# Study Questions: Designing a Minibinder Against a DUF2179 Domain-Containing Protein

The target is a DUF2179 domain-containing protein from Bacillota.

Target sequence: MLDKMHFQNINMTAMIFTKNKEIQKVIMKEMGRGVTYWKGAGAYTNTDTYILLTVINKYEEDQIRRIVEAQDPHAFVILSEGMRVSGNFERRL

Starting binder sequence: MELSEERLEELAEEAAEIIVDFYREHGIRFRKIVVEYGENGQIFIYMYPADDSGPDPSLDDLLELERELARALVELLQRYLAEQ

Predicted structure:
């Protein structure tokens, strides 16, 4: 069974809003997924928020949840299933 | 930073509205949206797109779209934190 079938057909986009940039490193190290990130500064406070974006398969949803819950008690996460990505997004596969 | 349970629910509902409206402007509709809360007040929003007839976006287009959405959501989060 090739993991490619699951990756290409059932992908999730995870967008994580957090003050703890270390979540990026944990995802890369423990899940082997690439992470794109931005820094966002809001008009209402002088604090930065990191926005992490990664593409995972649906079976990795629980792992993302566990990482976030352990690393940031106030994170905000958007998980979008079924938003397909065309092209070659296989940084490790 | 801890929001009351009521404020946390208000934040999640407003975030979902922003997300739905943003994607609808780009031709994407959802059949189901689920909000779950973590043990410490984390918010997890699960989005399930409707079966639309439009083409799938490229990765570059998706990243640009998500960047714009992220900016709007950061402003929302900052507003709720400032209203404490």
């Amino acid at each position: 069974m090739l993991d490619k079938m699951h990756f290409q057909n059932i992908n999730m986009t995870a967008m994580i809003f957090t003050k703890n940039k270390e979540i990026q490193k944990v995802i890369m190290k423990e899940m082997g997924r690439g992470v794109t990130y931005w820094k966002g500064a809001g008009a209402y406070t002088n604090t930065d928020t990191y926005i992490l974006l990664t593409v995972i398969n649906k079976y990795e949803e629980d792992q993302i949840r566990r990482i976030v819950e352990a690393q940031d008690p106030h994170a905000f996460v958007i998980l979008s299933e079924g938003m397909r990505v065309s092209g070659n997004f296989e940084r490790r596969l | 930073m801890e929001l009351s349970e009521e404020r946390l629910e208000e934040l999640a509902e407003e975030a979902a509205e922003i997300i739905v409206d943003f994607y609808r402007e780009h031709g994407i509709r959802f059949r189901k949206i689920v909000v779950e809360y973590g043990e410490n007040g984390q918010i997890f929003i699960y989005m399930y797109p409707a079966d639309d007839s439009g083409p799938d976006p490229s990765l570059d287009d998706l990243l640009e779209l998500e960047r714009e959405l992220a900016r709007a959501l950061v402003e929302l989060l900052q507003r709720y934190l400032a209203e404490q």

Every structure and binding effect described here is a computational prediction, not a measurement.

## Round 1: G38D

**Problem.** Is G38D, in the binder's strand 1, predicted to make this binder a better binder?

**Solution.** No, a far worse one, by prediction. G38 sits loosely near the target's R65 and E69. D38 brings a negative charge close to E69, which is also negative, and the likely reason for the drop is repulsion. The modelled pose shifts too: the binder's F44 loses the target's V68 and its Q78 loses G42, although the backbone of N40 gains an H-bond to H74. The starting design remains the running best.

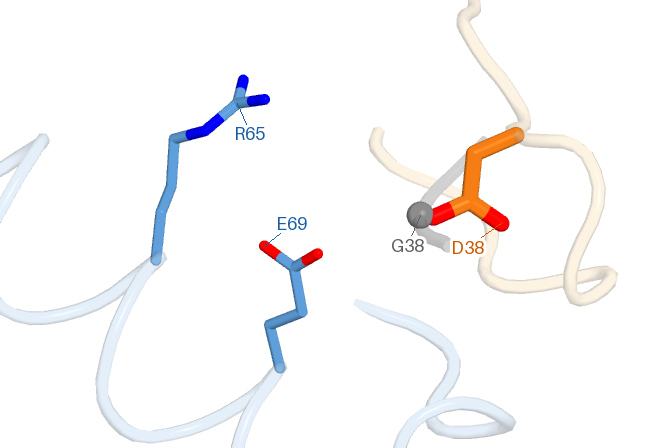
Close-up of G38D, with the old side chain in gray, the new one in orange and the target's R65 and E69 in blue. These views use one predicted model apiece and draw its polar contacts as dashes; the text goes by what most predictions agree on, which may be fewer bonds.

## Round 2: L63F

**Problem.** I'm tempted to drop L63F, in helix 2, from the panel. Would that mean missing a better predicted binder?

**Solution.** No, it is predicted to bind about the same. L63 rests against the target's L53, and so does F63. The neighboring L62 picks up the target's M83, but the prediction doesn't move. One greasy side chain replaces another here, so a flat result is unsurprising. The running best is unchanged.

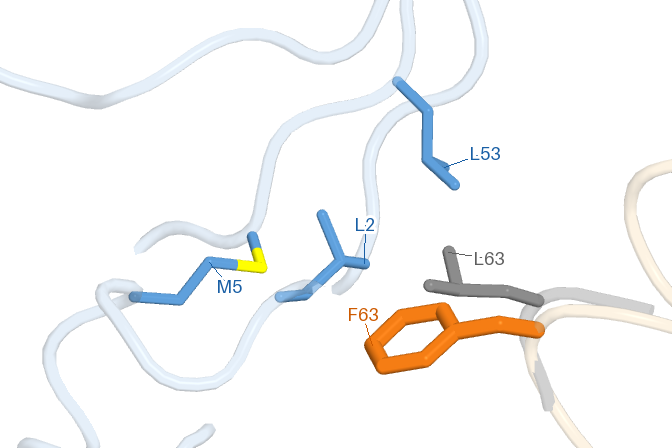
Close-up of L63F with the target's L2, M5 and L53.

## Round 3: I43T

**Problem.** Answer with up, down, or flat: how is I43T, in strand 2, predicted to affect binding?

**Solution.** Down, by prediction. The backbone of residue 43 pairs with the target's A75 and V77 before and after, and both side chains touch F76. What changes is the character of that touch: threonine is smaller and more polar than isoleucine, which probably suits the aromatic F76 less well. The running best keeps I43.

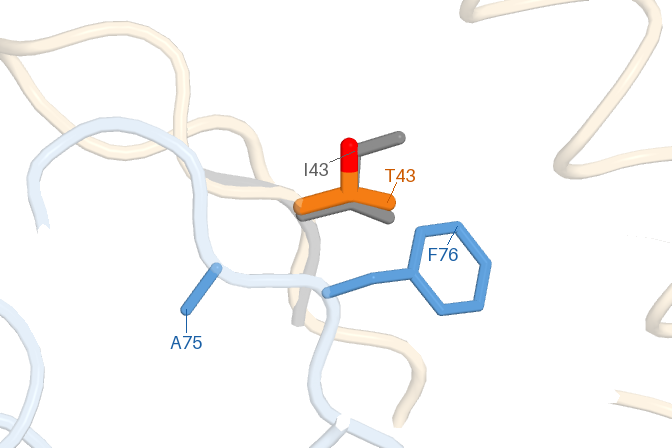
Close-up of I43T with the target's A75 and F76.

## Round 4: Q78D

**Problem.** True or false: Q78D, in helix 2, is predicted to make the binder a weaker binder of the target.

**Solution.** False, it is predicted to become a stronger binder. Q78 lies against the target's G42 and Y44 and H-bonds to T45 and to the backbone of T45 and T47. D78 gives up T47 but H-bonds to the backbone of A43, Y44 and T45, while keeping its H-bond to T45. A short, charged side chain seems to suit this polar loop. Q78D is carried forward in the running best.

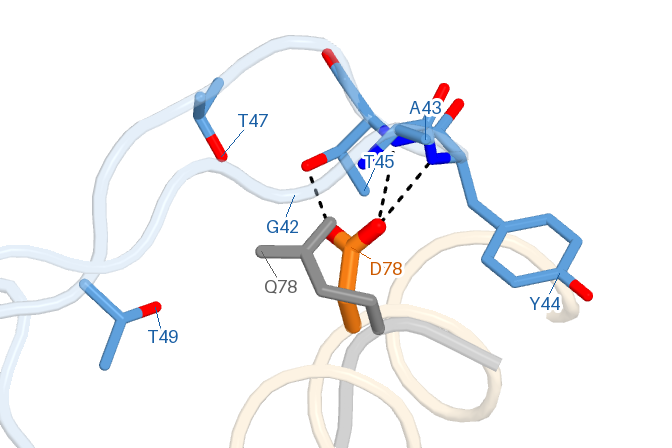
Close-up of Q78D with the target's G42, A43, Y44, T45, T47 and T49.

## Round 5: R67Q

**Problem.** Is R67Q, in helix 2, predicted to make this binder a better binder?

**Solution.** No, it's predicted to be no different. R67 lies against the target's W38, and Q67 does the same. The positive charge disappears without a predicted cost, which suggests that it does little here. The running best stays as it is.

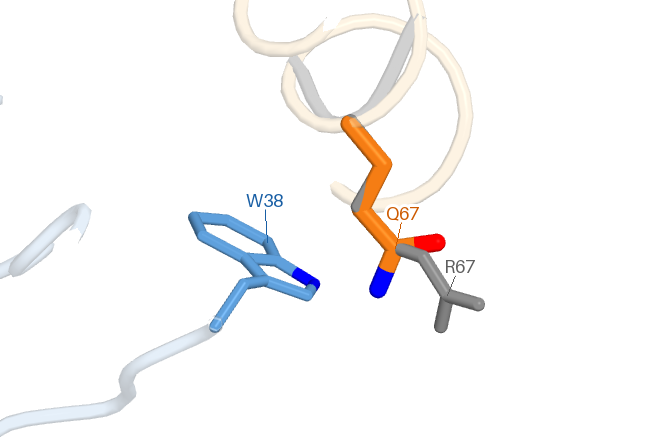
Close-up of R67Q with the target's W38.

## Round 6: L62F

**Problem.** I'm tempted to drop L62F, in helix 2, from the panel. Would that mean missing a better predicted binder?

**Solution.** Yes, keep it; it is predicted to bind better. L62 touches only the target's V85, while F62 reaches T13 and M83 as well. The larger aromatic ring probably covers more of this mostly nonpolar patch. L62F joins Q78D in the running best.

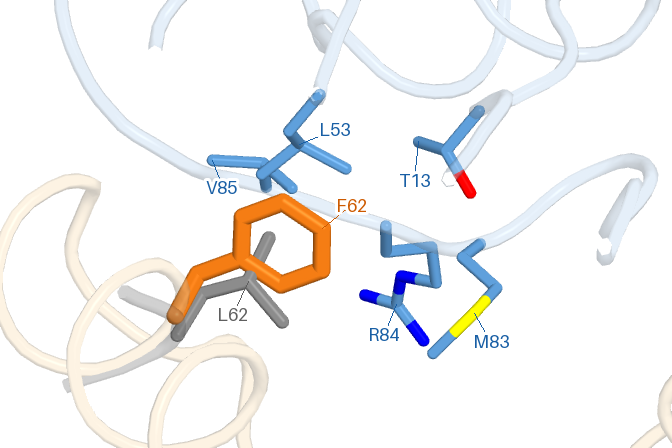
Close-up of L62F with the target's T13, L53, M83, R84 and V85.

## Round 7: E2D + G38M + L73H

**Problem.** Answer with up, down, or flat: how is the E2D + G38M + L73H variant predicted to affect binding?

**Solution.** Down, and by a large predicted margin. D2 loses a loose approach to the target's H74, and M38 stays only loosely near R65 and E69. H73, in helix 2, touches F17, F76 and I78, where L73 touched F17 alone. Elsewhere, N40 leaves P73, Q42 leaves A75, and I43 loses its backbone H-bond with A75. The three mutations came together, so none can be blamed individually. The running best is unchanged.

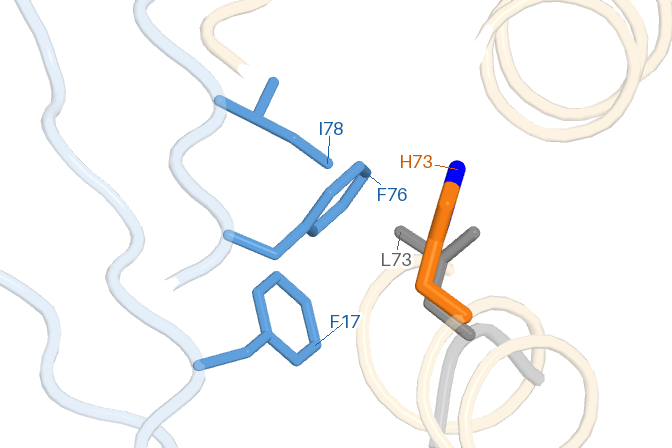
Close-up of L73H with the target's F17, F76 and I78.

## Round 8: Q42A + F44Y + L73I

**Problem.** True or false: Q42A + F44Y + L73I is predicted to make the binder a weaker binder of the target.

**Solution.** False, it is predicted to become a stronger binder. In strand 2, A42 gives up Q42's contact with the target's E69 but pairs backbone to backbone with P73 and touches H74. Y44 keeps F44's contacts with R65, V68, E69 and V77 and adds an H-bond to E69, presumably through its hydroxyl. In helix 2, I73 touches F76 as well as F17. The gain belongs to the set, since no mutation was tested alone. All three enter the running best.

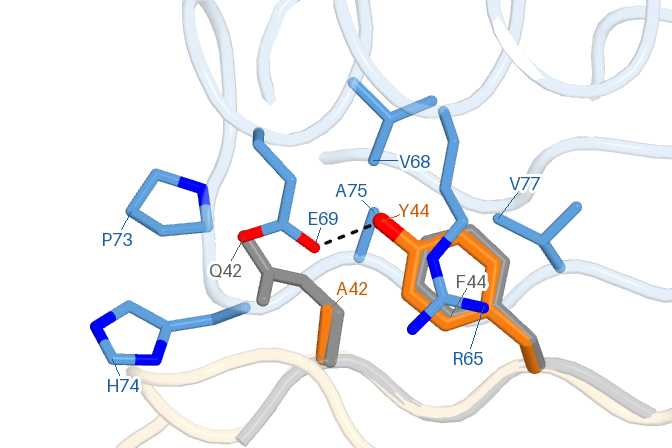
Close-up of Q42A and F44Y with the target's R65, V68, E69, P73, H74, A75 and V77.

## Round 9: G38A + L63F + A82L

**Problem.** Is G38A + L63F + A82L predicted to make this binder a better binder?

**Solution.** No, a far worse one, by prediction. A38 now presses on the target's E69, F63 sits against L53, and L82, like A82, sits against Y44. Nearby, N40 swaps its backbone H-bond to H74 for a side-chain H-bond to the backbone of E69, and the binder's Y44 loses V68. L63F alone was predicted to be neutral in an earlier background, so suspicion leans toward the other two, but nothing here separates them. The running best stands.

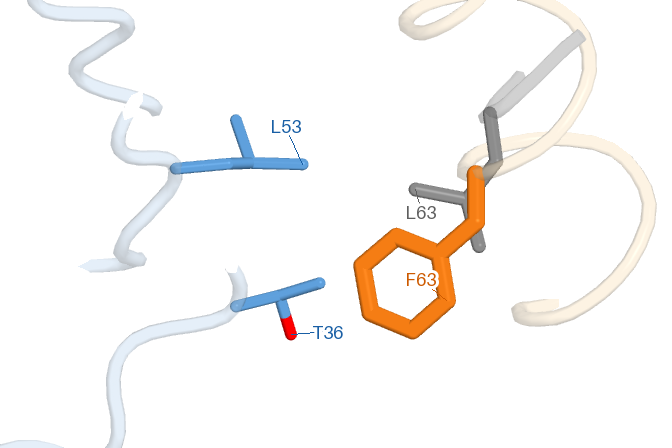
Close-up of L63F with the target's T36 and L53.

## Round 10: A42S

**Problem.** I'm tempted to drop A42S, in strand 2, from the panel. Would that mean missing a better predicted binder?

**Solution.** No, it is predicted to bind about the same. S42 keeps the backbone pairing with the target's P73 and the contact with H74, then adds an H-bond to E69 and a touch on A75. The contacts don't explain why these additions bring no predicted gain. The running best keeps A42.

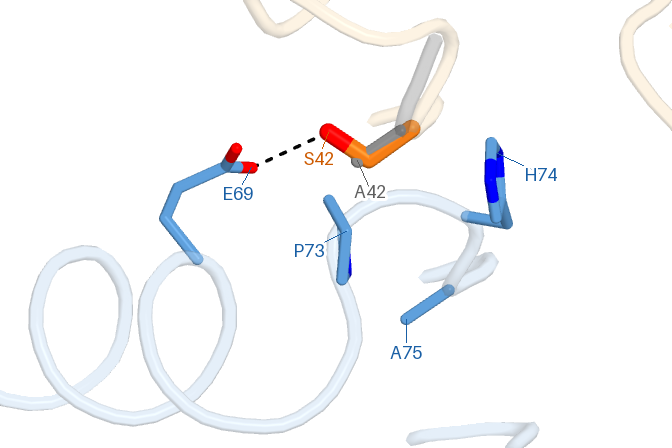
Close-up of A42S with the target's E69, P73, H74 and A75.

## Round 11: A15R

**Problem.** Answer with up, down, or flat: how is A15R, in helix 1, predicted to affect binding?

**Solution.** Down, and by a large predicted margin. Both A15 and R15 touch the target's F76, but a long, charged side chain is probably a poor fit where a small, nonpolar one sat. Farther away, A70 loses W38 and L81 loses T45, despite small gains at I19, A42 and M47. The running best keeps A15.

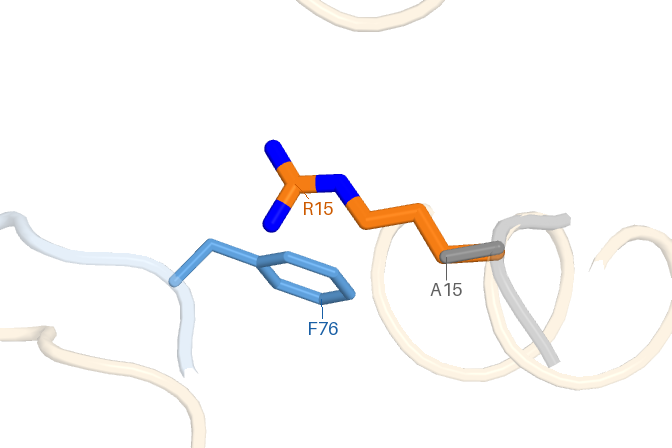
Close-up of A15R with the target's F76.

## Round 12: R79I

**Problem.** True or false: R79I, in helix 2, is predicted to make the binder a weaker binder of the target.

**Solution.** False; its predicted binding barely shifts. R79 and I79 both lie against the target's Y44. Charged or greasy, the side chain makes the same contact, so the charge seems to matter little. The running best is unchanged.

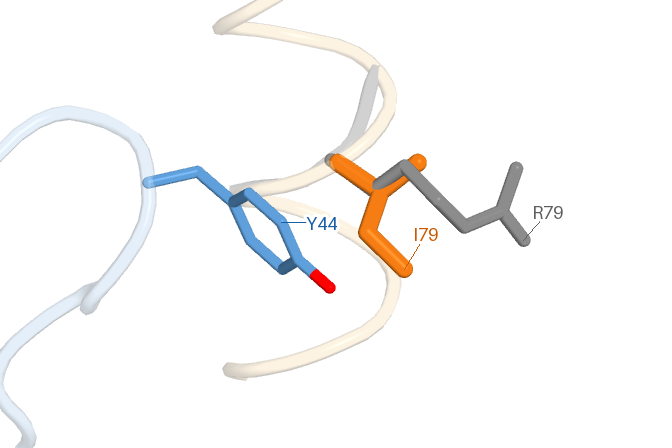
Close-up of R79I with the target's Y44.

## Round 13: P55T

**Problem.** Is P55T, in the loop before helix 2, predicted to make this binder a better binder?

**Solution.** No, it's predicted to be no different. P55 has no lasting contact with the target, and T55 comes only loosely near R84. With so little interface at stake, a flat prediction makes sense. The running best stays put.

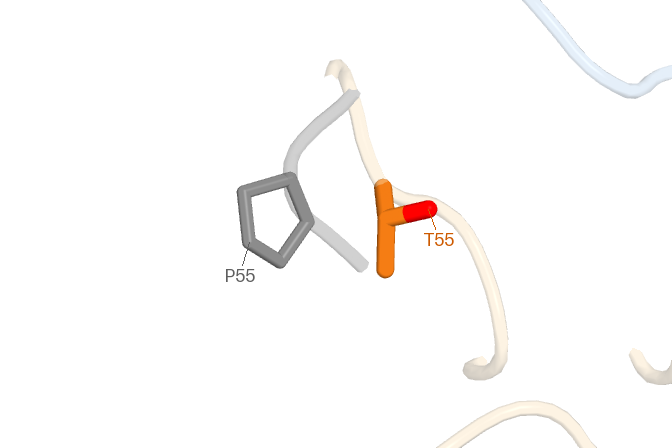
Close-up of P55T, where no target residue is close enough to be drawn.

## Round 14: A70G

**Problem.** I'm tempted to drop A70G, in helix 2, from the panel. Would that mean missing a better predicted binder?

**Solution.** No, it is predicted to bind about the same. A70 rests against the target's F17, W38 and I51; G70, with no side chain to offer, is only loosely near M15, F17 and I51. The binder's Y44 also loses its packing against E69. These losses would suggest a decline, so the contacts don't explain the flat result. The running best keeps A70.

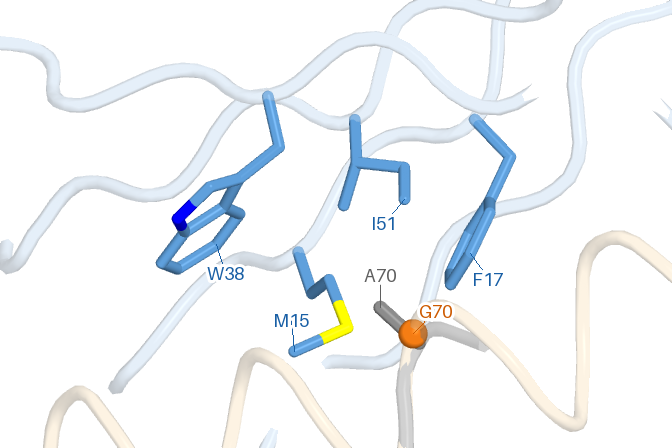
Close-up of A70G with the target's M15, F17, W38 and I51.

## Round 15: Y44D + D60L + L81Y

**Problem.** Answer with up, down, or flat: how is the Y44D + D60L + L81Y variant predicted to affect binding?

**Solution.** Down, and by a large predicted margin. D44 forms a salt bridge with the target's R65 but gives up Y44's contacts with V68, E69 and V77, including the H-bond to E69. Residue 60 has no lasting contact either way, and Y81 loses L81's touch on T45. I43 also loses its backbone H-bond with A75, and P49 loses E81. Losing the aromatic ring at 44 may contribute, but the mutations aren't separated. The running best is unchanged.

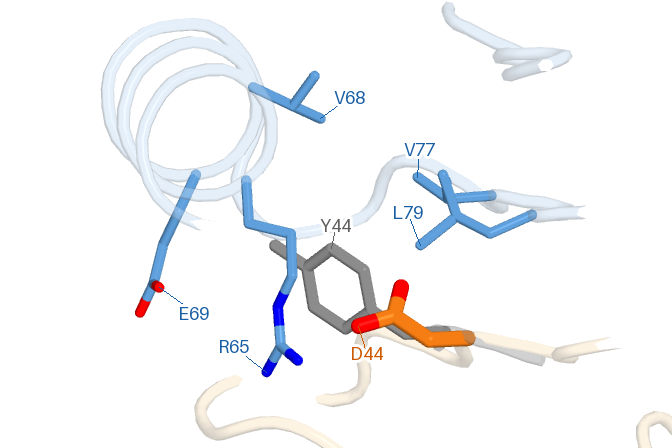
Close-up of Y44D with the target's R65, V68, E69, V77 and L79.

## Round 16: F62L + I73A + D78Q

**Problem.** True or false: F62L + I73A + D78Q, all in helix 2, is predicted to make the binder a weaker binder of the target.

**Solution.** True, it is predicted to become far weaker. L62 loses the target's T13, though it gains M83 and keeps V85. A73 keeps F17 but loses F76. Q78 retains only Y44, without any of D78's H-bonds. The modelled pose shifts, and contacts at N40, Y44 and E66 change with it. Two of these mutations undo earlier predicted gains, which fits the drop, but the shares can't be divided. The running best stands.

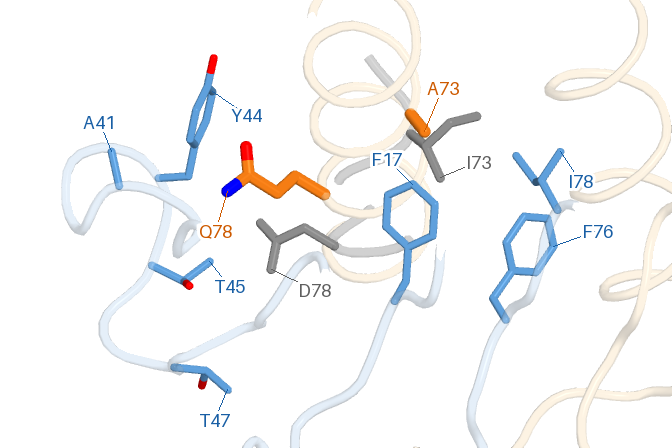
Close-up of D78Q and I73A with the target's F17, A41, Y44, T45, T47, F76 and I78.

## Round 17: P57F

**Problem.** Is P57F, in the loop before helix 2, predicted to make this binder a better binder?

**Solution.** No, it's predicted to be no different. P57 pairs through its backbone with the target's S86; F57 keeps that and adds R84. The backbones of D52 and L59 also gain H-bonds, to R84 and S86. Why these extras bring no predicted gain isn't clear from the contacts. The running best keeps P57.

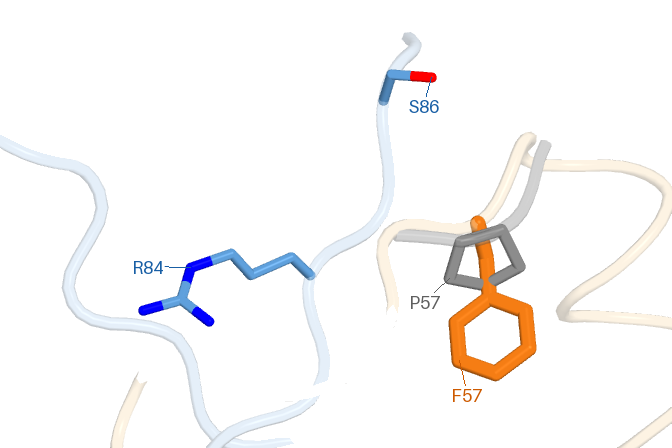
Close-up of P57F with the target's R84 and S86.

## Round 18: L59F

**Problem.** I'm tempted to drop L59F, in helix 2, from the panel. Would that mean missing a better predicted binder?

**Solution.** No, it is predicted to bind about the same. L59 touches the target's V85 and L93; F59 keeps V85 and trades L93 for F89. One nonpolar contact replaces another, which may be why little changes, even though Y44, E66 and A70 each lose a contact elsewhere. The running best keeps L59.

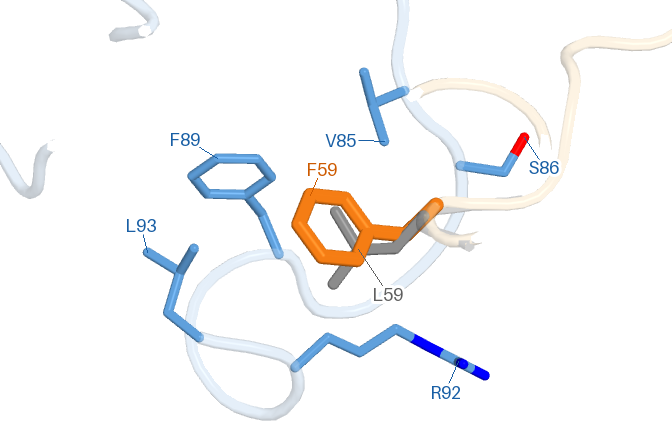
Close-up of L59F with the target's V85, S86, F89, R92 and L93.

## Round 19: I43F + F62L + E75R

**Problem.** Answer with up, down, or flat: how is the I43F + F62L + E75R variant predicted to affect binding?

**Solution.** Down, and by a large predicted margin. F43 keeps I43's backbone pairing with the target's A75 and V77 and its touch on F76. L62 swaps T13 for M83, and in helix 2 R75 loses E75's H-bond to the backbone of A43. Elsewhere N40 loses H74, Y44 loses V68 and L81 loses T45. The lost H-bond may matter, but the set can't be untangled. The running best is unchanged.

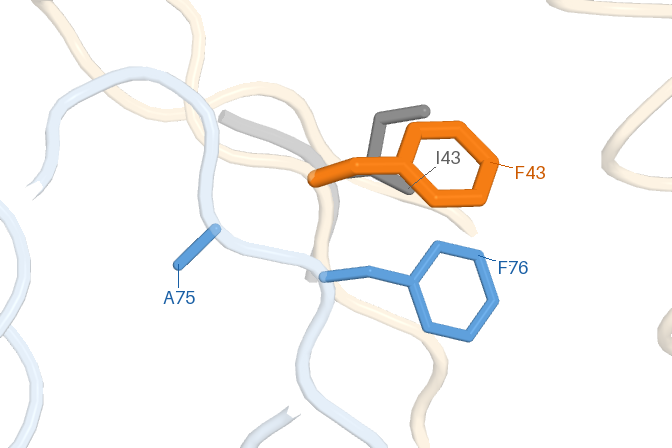
Close-up of I43F with the target's A75 and F76.

## The overall best design

The overall best is the starting design plus Q78D, L62F, Q42A, F44Y and L73I. It is predicted to bind far better than the start.

Final binder sequence: MELSEERLEELAEEAAEIIVDFYREHGIRFRKIVVEYGENGAIYIYMYPADDSGPDPSLDDFLELERELARAIVELLDRYLAEQ

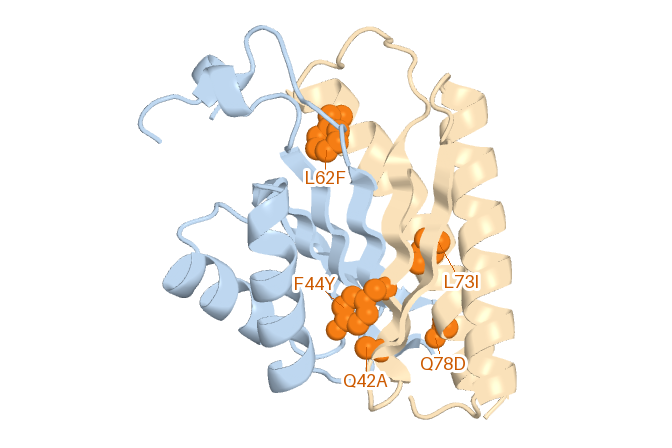
The whole final complex, with the target in pale blue, the binder in pale orange and the side chains that differ from the start as orange spheres.

## What this target wants from a binder

The predictions favor a strand that pairs along the target's edge and a helix that fills its nonpolar surface. In strand 2, the backbones of A42, I43, I45 and M47 pair with the target's strand from P73 to E81. Position 43 favors a greasy side chain against F76: threonine alone is predicted to be worse, while phenylalanine was tried only in a losing set. Position 44 appears to favor an aromatic ring, and tyrosine adds an H-bond to E69, though its gain came alongside two other mutations.

In helix 2, position 62 favors phenylalanine over T13 and V85, and position 73 seems to suit a nonpolar side chain against F17 and F76, though only grouped mutations speak to it. Position 78 favors a short acid that H-bonds around A43, Y44 and T45. E75, which H-bonds to the backbone of A43, looks worth keeping, with the same doubt.

Avoid a negative charge at position 38, near E69. Larger side chains there appeared only in losing sets, so glycine is the cautious choice. Avoid arginine at position 15, beside F76. Positions 55, 57, 59, 63, 67, 70 and 79 tolerated the single mutations tried, and 42 accepts serine as readily as alanine, so the predictions favor spending effort elsewhere. An added contact is not by itself a predicted gain.